The starting design was a 126-residue nanobody with no well-defined modeled position on its target, exosporium protein C from Paenibacillaceae. All structures and binding outcomes here are predictions from a modeled interface, not measurements.

Target sequence: MTQLLDARTSTNITLATPLFPVDSFLFQNPTLVGQIGLNVAADTEGVIRVKLEGQIGVFIVAENAFSPVMQITIVRGDQPTDPLVSTTFVQFLPAEVGPKSIAIEAADFNVQAPESGVLVYTMYATSQSEDMGRPGPECLTGVAVTD

Starting binder: QVQLVESGGGLVQPGGSLRLSCAASGSIFQLSSNGWYRQAPGKQRELVAHINVLDTAKYADSVKGRFTISRDNAKNTVYLQMNSLKPEDTAVYYCNENPFWVPGLPSSSGGDYDSWGQGTQVTVSS

This is the structural model for those sequences.
């Protein structure tokens, strides 16, 4: 029988409205855009599964010379070097500008119960375009279950 | 470190063709975008062709229909097929590689976001 372990939502939005010029961009280095900690007792038994959903609001401030690509990555942990759960690429047309809303879904299976009792997931975003502003929202939701 | 080696340049008559090659080593090639740039004497380096991680290509207006960028992930090589060459195409051609972040590996530090080759000369002359 499947049992709910924990469900969490993180809102990592830039609460201050971005002023012109936009002062925060997704460029080259992975940027933390969401993080959750799910309560999973260290002695939890069974097959642990996690469903993850993320939303990232971006604003393309200028046209690009070539089709820009955004990379969105979820790791199990709190560091960019922690185990990969999902990585996704999103492409835009060179002439696209303005607000974009990106939704992603990911799943993690056969997860070991953490010794700390907290199962951490972190979402990172980056792009190879200097024109990818991040006004938000930035949300990560997770639900952990065991079978 | 990524290392890029261009080859295939040379002297060609107007209307001729050349294929440039850029062999990459020390990278996860399929997680990269690649470009060809050129620089004529006394001018700034300009983008000629770009191919992103999803194999979408973009060309400068001056070369559309004549040049084709492609890559072979098995050989870690990006190509520029140049047809119908004109004297205005005379330049040193440089290849570029810009890798995406690879989760689970150390983050790039300064200088690791762009890699450039040493250049190969293309001369179009009658």
């Amino acid at each position: 029988m499947t049992q709910l372990l924990d469900a969490r939502t993180s809102t990592n939005i830039t609460l201050a409205t971005p002023l012109f010029p936009v002062d925060s961009f997704l460029f080259q280095n992975p940027t933390l855009v969401g993080q959750i900690g799910l309560n999973v007792a260290a002695d939890t038994e069974g097959v642990i599964r996690v469903k993850l959903e993320g939303q990232i609001g971006v604003f393309i401030v200028a046209e690009n010379a070539f089709s820009p690509v955004m990379q969105i990555t979820i790791v199990r942990g709190d560091q960019p070097t922690d185990p990969l759960v999902s990585t996704t690429f999103v492409q835009f047309l060179p002439a696209e500008v303005g607000p974009k809303s990106i939704a992603i879904e990911a799943a993690d299976f056969n997860v070991q119960a953490p010794e700390s009792g907290v199962l951490v997931y972190t979402m990172y975003a980056t792009s190879q375009s200097e024109d990818m502003g991040r006004p938000g929202p930035e949300c990560l939701t997770g639900v952990a279950v065991t079978d | 470190q990524v290392q890029l080696v261009e080859s295939g340049g040379g002297l060609v008559q107007p209307g001729g063709s050349l294929r440039l090659s850029c062999a990459a080593s020390g990278s996860i090639f399929q997680l990269s975008s690649n470009g060809w740039y050129r620089q004529a004497p006394g001018k700034q380096r300009e983008l000629v062709a770009h191919i992103n991680v999803l194999d979408t290509a973009k060309y400068a207006d001056s070369v559309k229909g004549r040049f084709t960028i492609s890559r072979d992930n098995a050989k870690n090589t990006v190509y520029l097929q140049m047809n119908s060459l004109k004297p205005e195409d005379t330049a040193v051609y440089y290849c570029n590689e810009n890798p995406f972040w690879v989760p689970g590996l150390p983050s790039s530090s300064g200088g690791d976001y762009d890699s450039w080759g040493q250049g190969t000369q293309v001369t179009v002359s009658s």

Numbering runs sequentially along each chain, not by an antibody scheme, and every mutation belongs to the binder.

Trial 1 combined K58→W in CDR2 with F100→K in CDR3, where neither original residue had assignable contacts. This variant's predicted binding was weaker than that of the starting design, which remained the running best. It too lacked a reliable pose, leaving the decline unexplained.

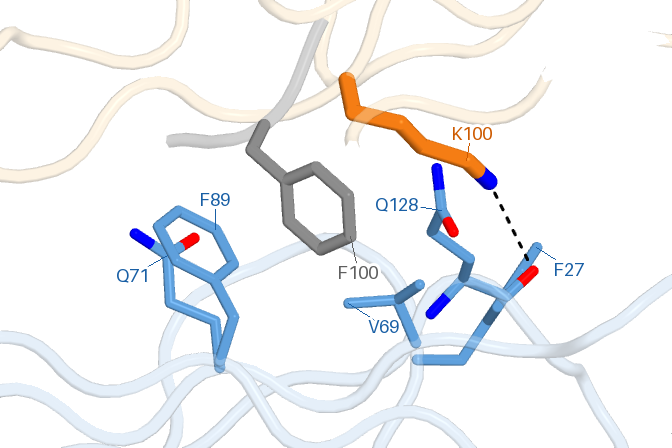
F100→K near target F27, V69, Q71, F89 and Q128, with the old side chain gray, the new one orange and target residues blue. Only one of the repeated predictions is pictured each time, with dashes for its possible hydrogen bonds; the text counts only contacts that most of the models share.

Trial 2 made L54→I and T56→I in CDR2 and F100→Y and Y113→H in CDR3, again with no known contacts beforehand. The model suggested that these mutations hindered recognition of the target. No settled placement emerged to show why, and they were dropped.

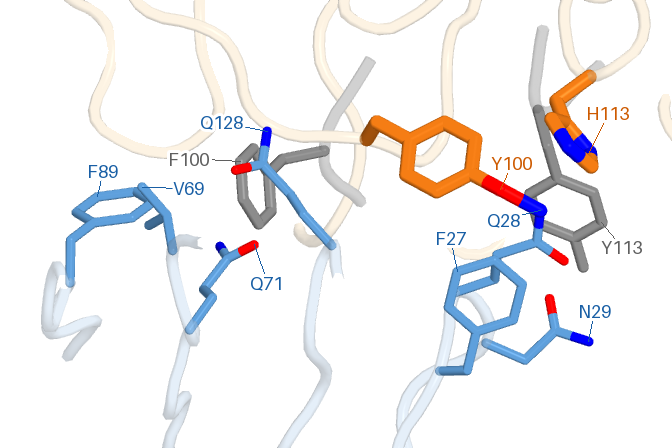
F100→Y and Y113→H near target F27, Q28, N29, V69, Q71, F89 and Q128.

Trial 3 reversed one charge in the still unplaced binder, K58→D. Predicted binding rose sharply, and the variant became the running best. The nanobody now had a defined pose, in which D58 lay against target loop residues F66 and S67 and hydrogen-bonded to both the backbone and side chain of S67. A short carboxylate can accept hydrogen bonds from an amide and a hydroxyl, which the side chains of lysine and the earlier tryptophan cannot. That probably anchored CDR2.

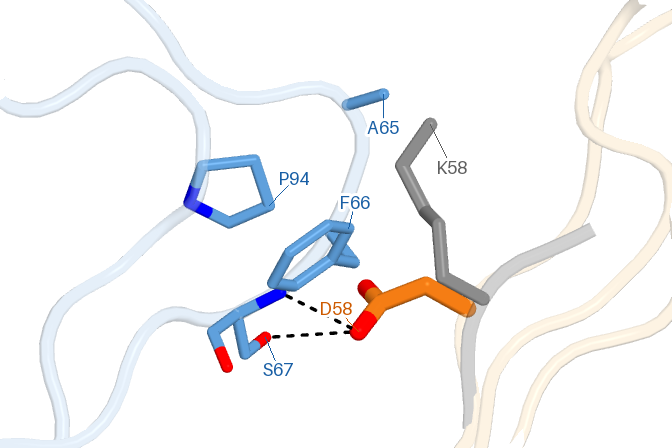
K58→D near target A65, F66, S67 and P94.

Trial 4 introduced L54→Y, D58→E, S107→D and Y113→K. While D58 held the target's S67 loop, L54 had rested on target F89 and Q91, S107 on target P30, and Y113 on target Q28. The variant was predicted to bind far more loosely and was discarded. It had no dependable pose. Glutamate's extra methylene may have overshot S67, although any of the four mutations could have been responsible.

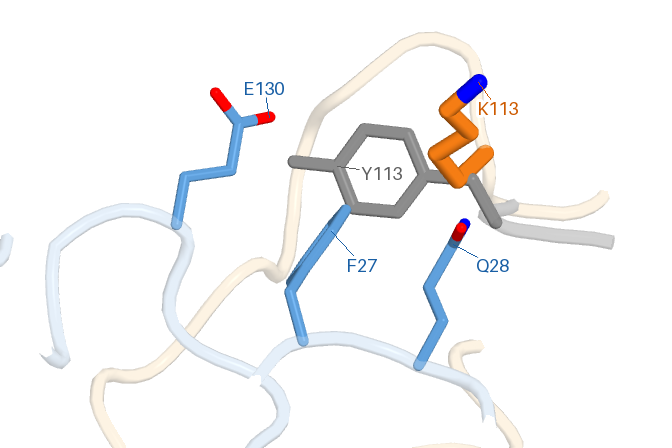
Y113→K, superimposed on the earlier pose, near target F27, Q28 and E130.

Trial 5 made S33→T in CDR1, along with H50→L, L54→E and G104→Q. S33 had hydrogen-bonded to target Q128, H50 had met target F66, L54 had covered target F89 and Q91, and G104 had shared a backbone hydrogen bond with target P80. The set probably impaired binding severely, according to the model, and was dropped. The pose was lost, perhaps partly because a charged glutamate suited the ring of target F89 poorly.

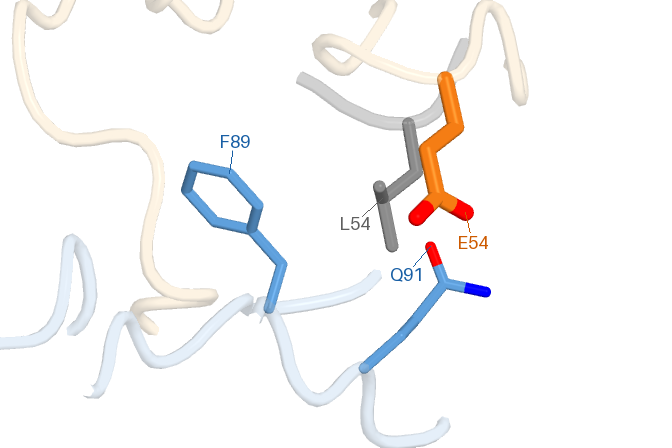
L54→E, superimposed on the earlier pose, near target F89 and Q91.

Trial 6 combined H50→L, F100→Y, W101→S and S107→M. F100 had nestled among target V69, Q71, F89, T126, S127 and Q128. W101 had spanned target P30, T73, P80 and Y124, with its backbone bonded to Q71, while H50 and S107 met target F66 and P30, respectively. This variant's computed binding was far weaker than that of the running best, which stood. No clear pose survived. Shrinking tryptophan to serine plausibly removed much buried surface, though that mutation was not tested alone.

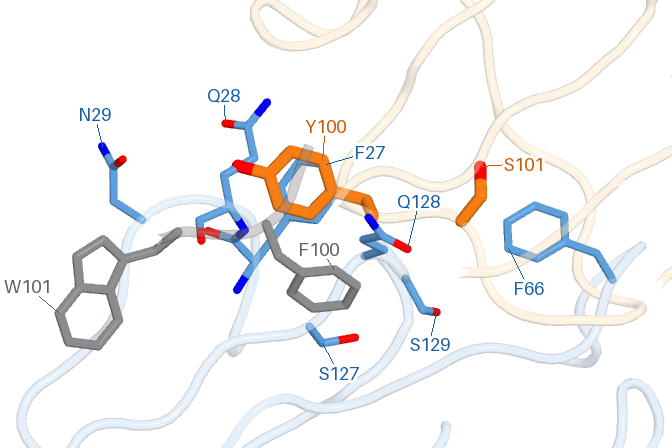
F100→Y and W101→S, superimposed on the earlier pose, near target F27, Q28, N29, F66 and Q128.

Trial 7 paired L31→F with N98→L. L31 had touched target F89, and N98 had leaned on target Q128 while hydrogen-bonding to it through the backbone. Modeling suggested that the pair hindered recognition, so it was set aside. F31 still met F89, but L98 kept only the backbone bond. Contacts from binder L47, G104 and Y113 to target A65, P80 and Q28 also disappeared, suggesting a shift across the interface.

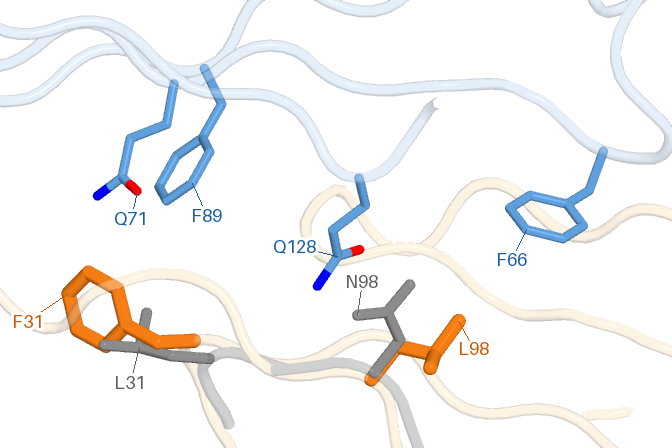
L31→F and N98→L near target F66, Q71, F89 and Q128.

Trial 8 made N52→T and L54→Y. N52 had lain against target V69 and bridged the target's S67 backbone and Q91 with hydrogen bonds, while L54 contacted target F89 and Q91. Predicted binding fell far below the running best, and neither mutation was kept. The placement became uncertain. Threonine may have been too short for the bridge, or tyrosine too bulky beside it.

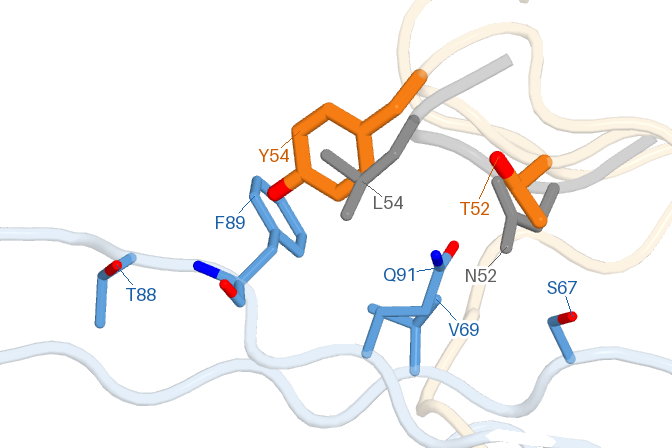
N52→T and L54→Y, superimposed on the earlier pose, near target S67, V69, F89 and Q91.

Trial 9 changed the same bridging residue, N52→A, together with V53→I, where valine had fitted against target V69 and F89. This binder was expected to hold the target far more loosely and was discarded. Again no pose could be trusted. Alanine's side chain forms no hydrogen bonds, so both trials at position 52 pointed toward a need for asparagine, although neither isolated it.

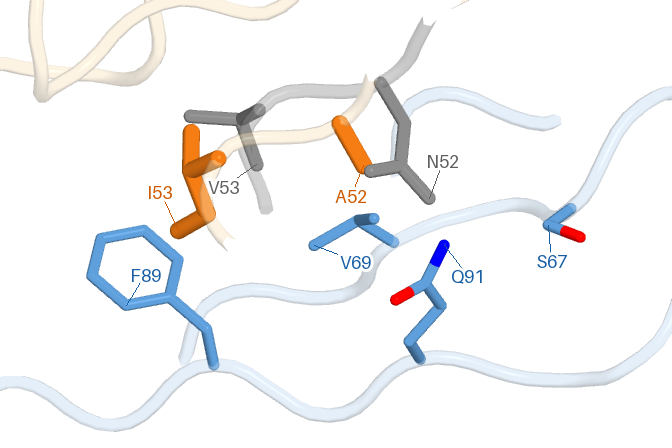
N52→A and V53→I near target S67, V69, F89 and Q91.

Trial 10 introduced S33→R and Y113→I, replacing a hydrogen-bond partner of target Q128 and a ring resting on target Q28. By prediction, the pair probably impaired binding greatly, and it was dropped. R33 lay against target F66 instead, and I113 only grazed Q28. Binder N98 and P99 gained hydrogen bonds to Q128, but these apparently did not compensate.

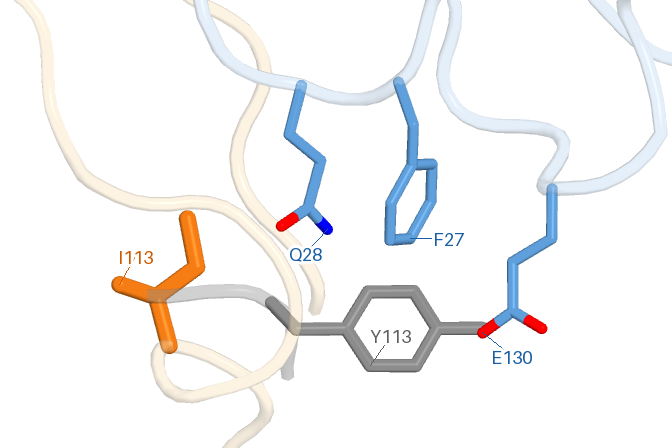
Y113→I near target F27, Q28 and E130.

Trial 11 combined F100→K with L105→A. F100 had occupied the patch around target V69, F89 and T126, whereas L105 had only brushed target P80 and T81. The variant's modeled binding was weaker than that of the running best, which stayed in place. K100 hydrogen-bonded to the target's V69 backbone and touched Q128 but gave up the ring's other contacts. Binder G104, P106 and S107 also lost contacts, though L54 gained one with V69. A flexible, charged chain probably filled this patch less well than a phenyl ring.

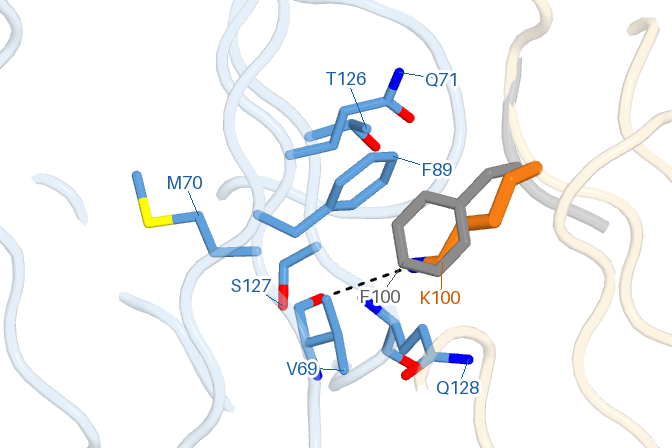
F100→K near target V69, Q71, F89, T126, S127 and Q128.

Trial 12 made only S107→P, at the serine adjoining target P30. The model suggested that this greatly hindered recognition, and the running best was unchanged. The binder no longer had a definite pose, possibly because proline restricted the CDR3 backbone unfavorably in this sequence.

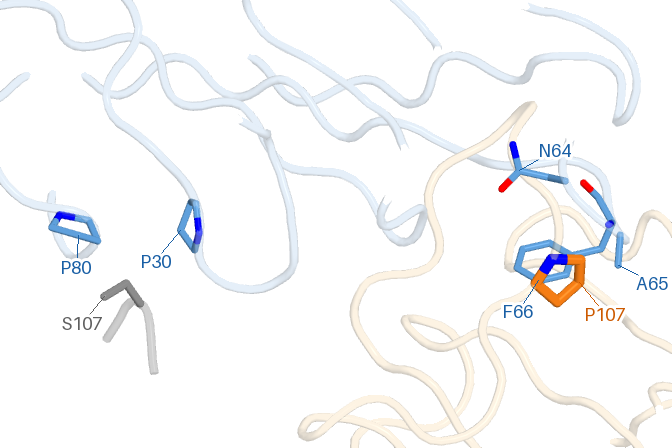
S107→P, superimposed on the earlier pose, near target P30, N64, A65, F66 and P80.

Trial 13 combined S107→P with I28→D, L31→Y and G110→R. S107 had touched target P30 and L31 target F89, while I28 and G110 had no lasting contacts. Predicted binding went up, and all four mutations entered the running best. P107 met target P30 and P80, Y31 stayed on F89, and D28 and R110 found no steady partners. Binder P99 gained a backbone hydrogen bond to target Q128 as G104 lost its bond to P80. The accompanying mutations apparently made proline acceptable, but the contacts did not reveal how.

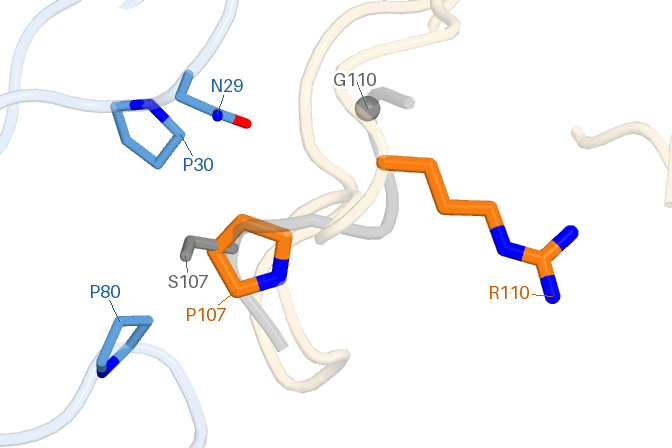
S107→P and G110→R near target N29, P30 and P80.

Trial 14 made P99→R and L105→R. The P99 backbone had bonded to target Q128, and L105 had skimmed target T81. The variant was predicted to bind more tightly and became the running best. Both arginines made only glancing contacts, R99 with Q128 and R105 with target P80 and T81. Binder G104 recovered its backbone bond to P80, while T56 stopped packing against target Q91. A better-seated CDR3 may have helped, but neither arginine could be credited separately.

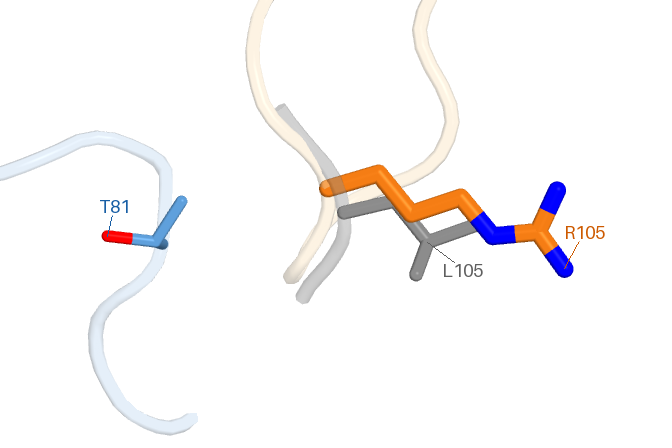
L105→R near target T81.

Trial 15 paired S32→G with S108→Y. S32 had scarcely reached target Q128, and the S108 backbone had hydrogen-bonded to target N29. These mutations probably made little difference to binding, as modeled, and were not kept. G32 had no stable contact, Y108 only brushed N29, and binder D58 and N98 lost packing against target S67 and Q128. The contacts did not explain why these losses cost so little.

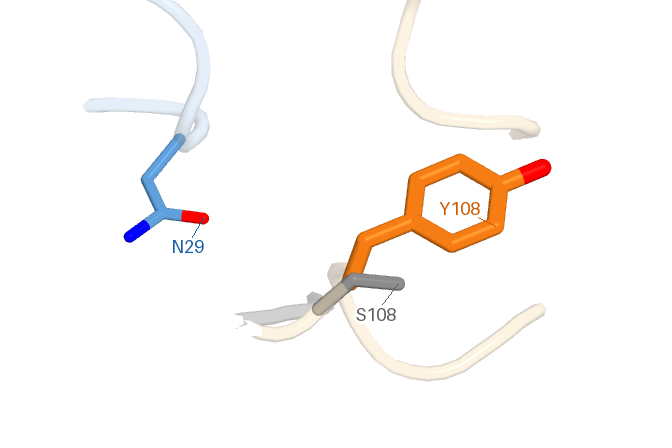
S108→Y near target N29.

The best design overall came from trial 14 and carried I28→D, L31→Y, K58→D, P99→R, L105→R, S107→P and G110→R. It had a confidently modeled interface and far stronger predicted binding than the start.

Final binder: QVQLVESGGGLVQPGGSLRLSCAASGSDFQYSSNGWYRQAPGKQRELVAHINVLDTADYADSVKGRFTISRDNAKNTVYLQMNSLKPEDTAVYYCNENRFWVPGRPPSSRGDYDSWGQGTQVTVSS

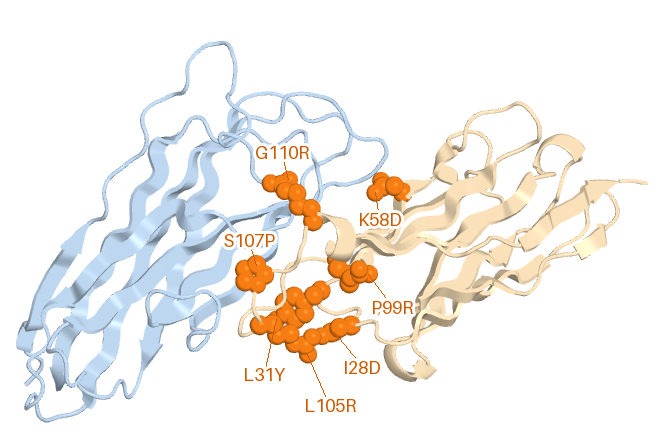
The final complex, with the target pale blue, the binder pale orange and side chains that differ from the start as orange spheres.

Against this target, the predictions favor a short hydrogen-bond acceptor at binder position 58, facing target S67, where aspartate was the only mutation to help on its own. They also favor keeping N52 as a polar bridge, H50 against target F66, hydrophobic V53 and L54 over target F89, and small, polar S33 and N98 beside target Q128. In CDR3, aromatic F100 and W101 carry the broadest contacts with the target's strands, and Y113 meets target Q28 and N29. These further preferences rest on contacts and grouped mutations, so they are less certain.

The predictions disfavor lysine at 58 and, more tentatively, loss of the amide at 52, bulk or charge at 54, and loss of the rings at 100 and 101. Added charges were tolerated at the lightly engaged or noncontacting positions 28, 99, 105 and 110. Proline at 107 is favored only together with the mutations that accompanied it.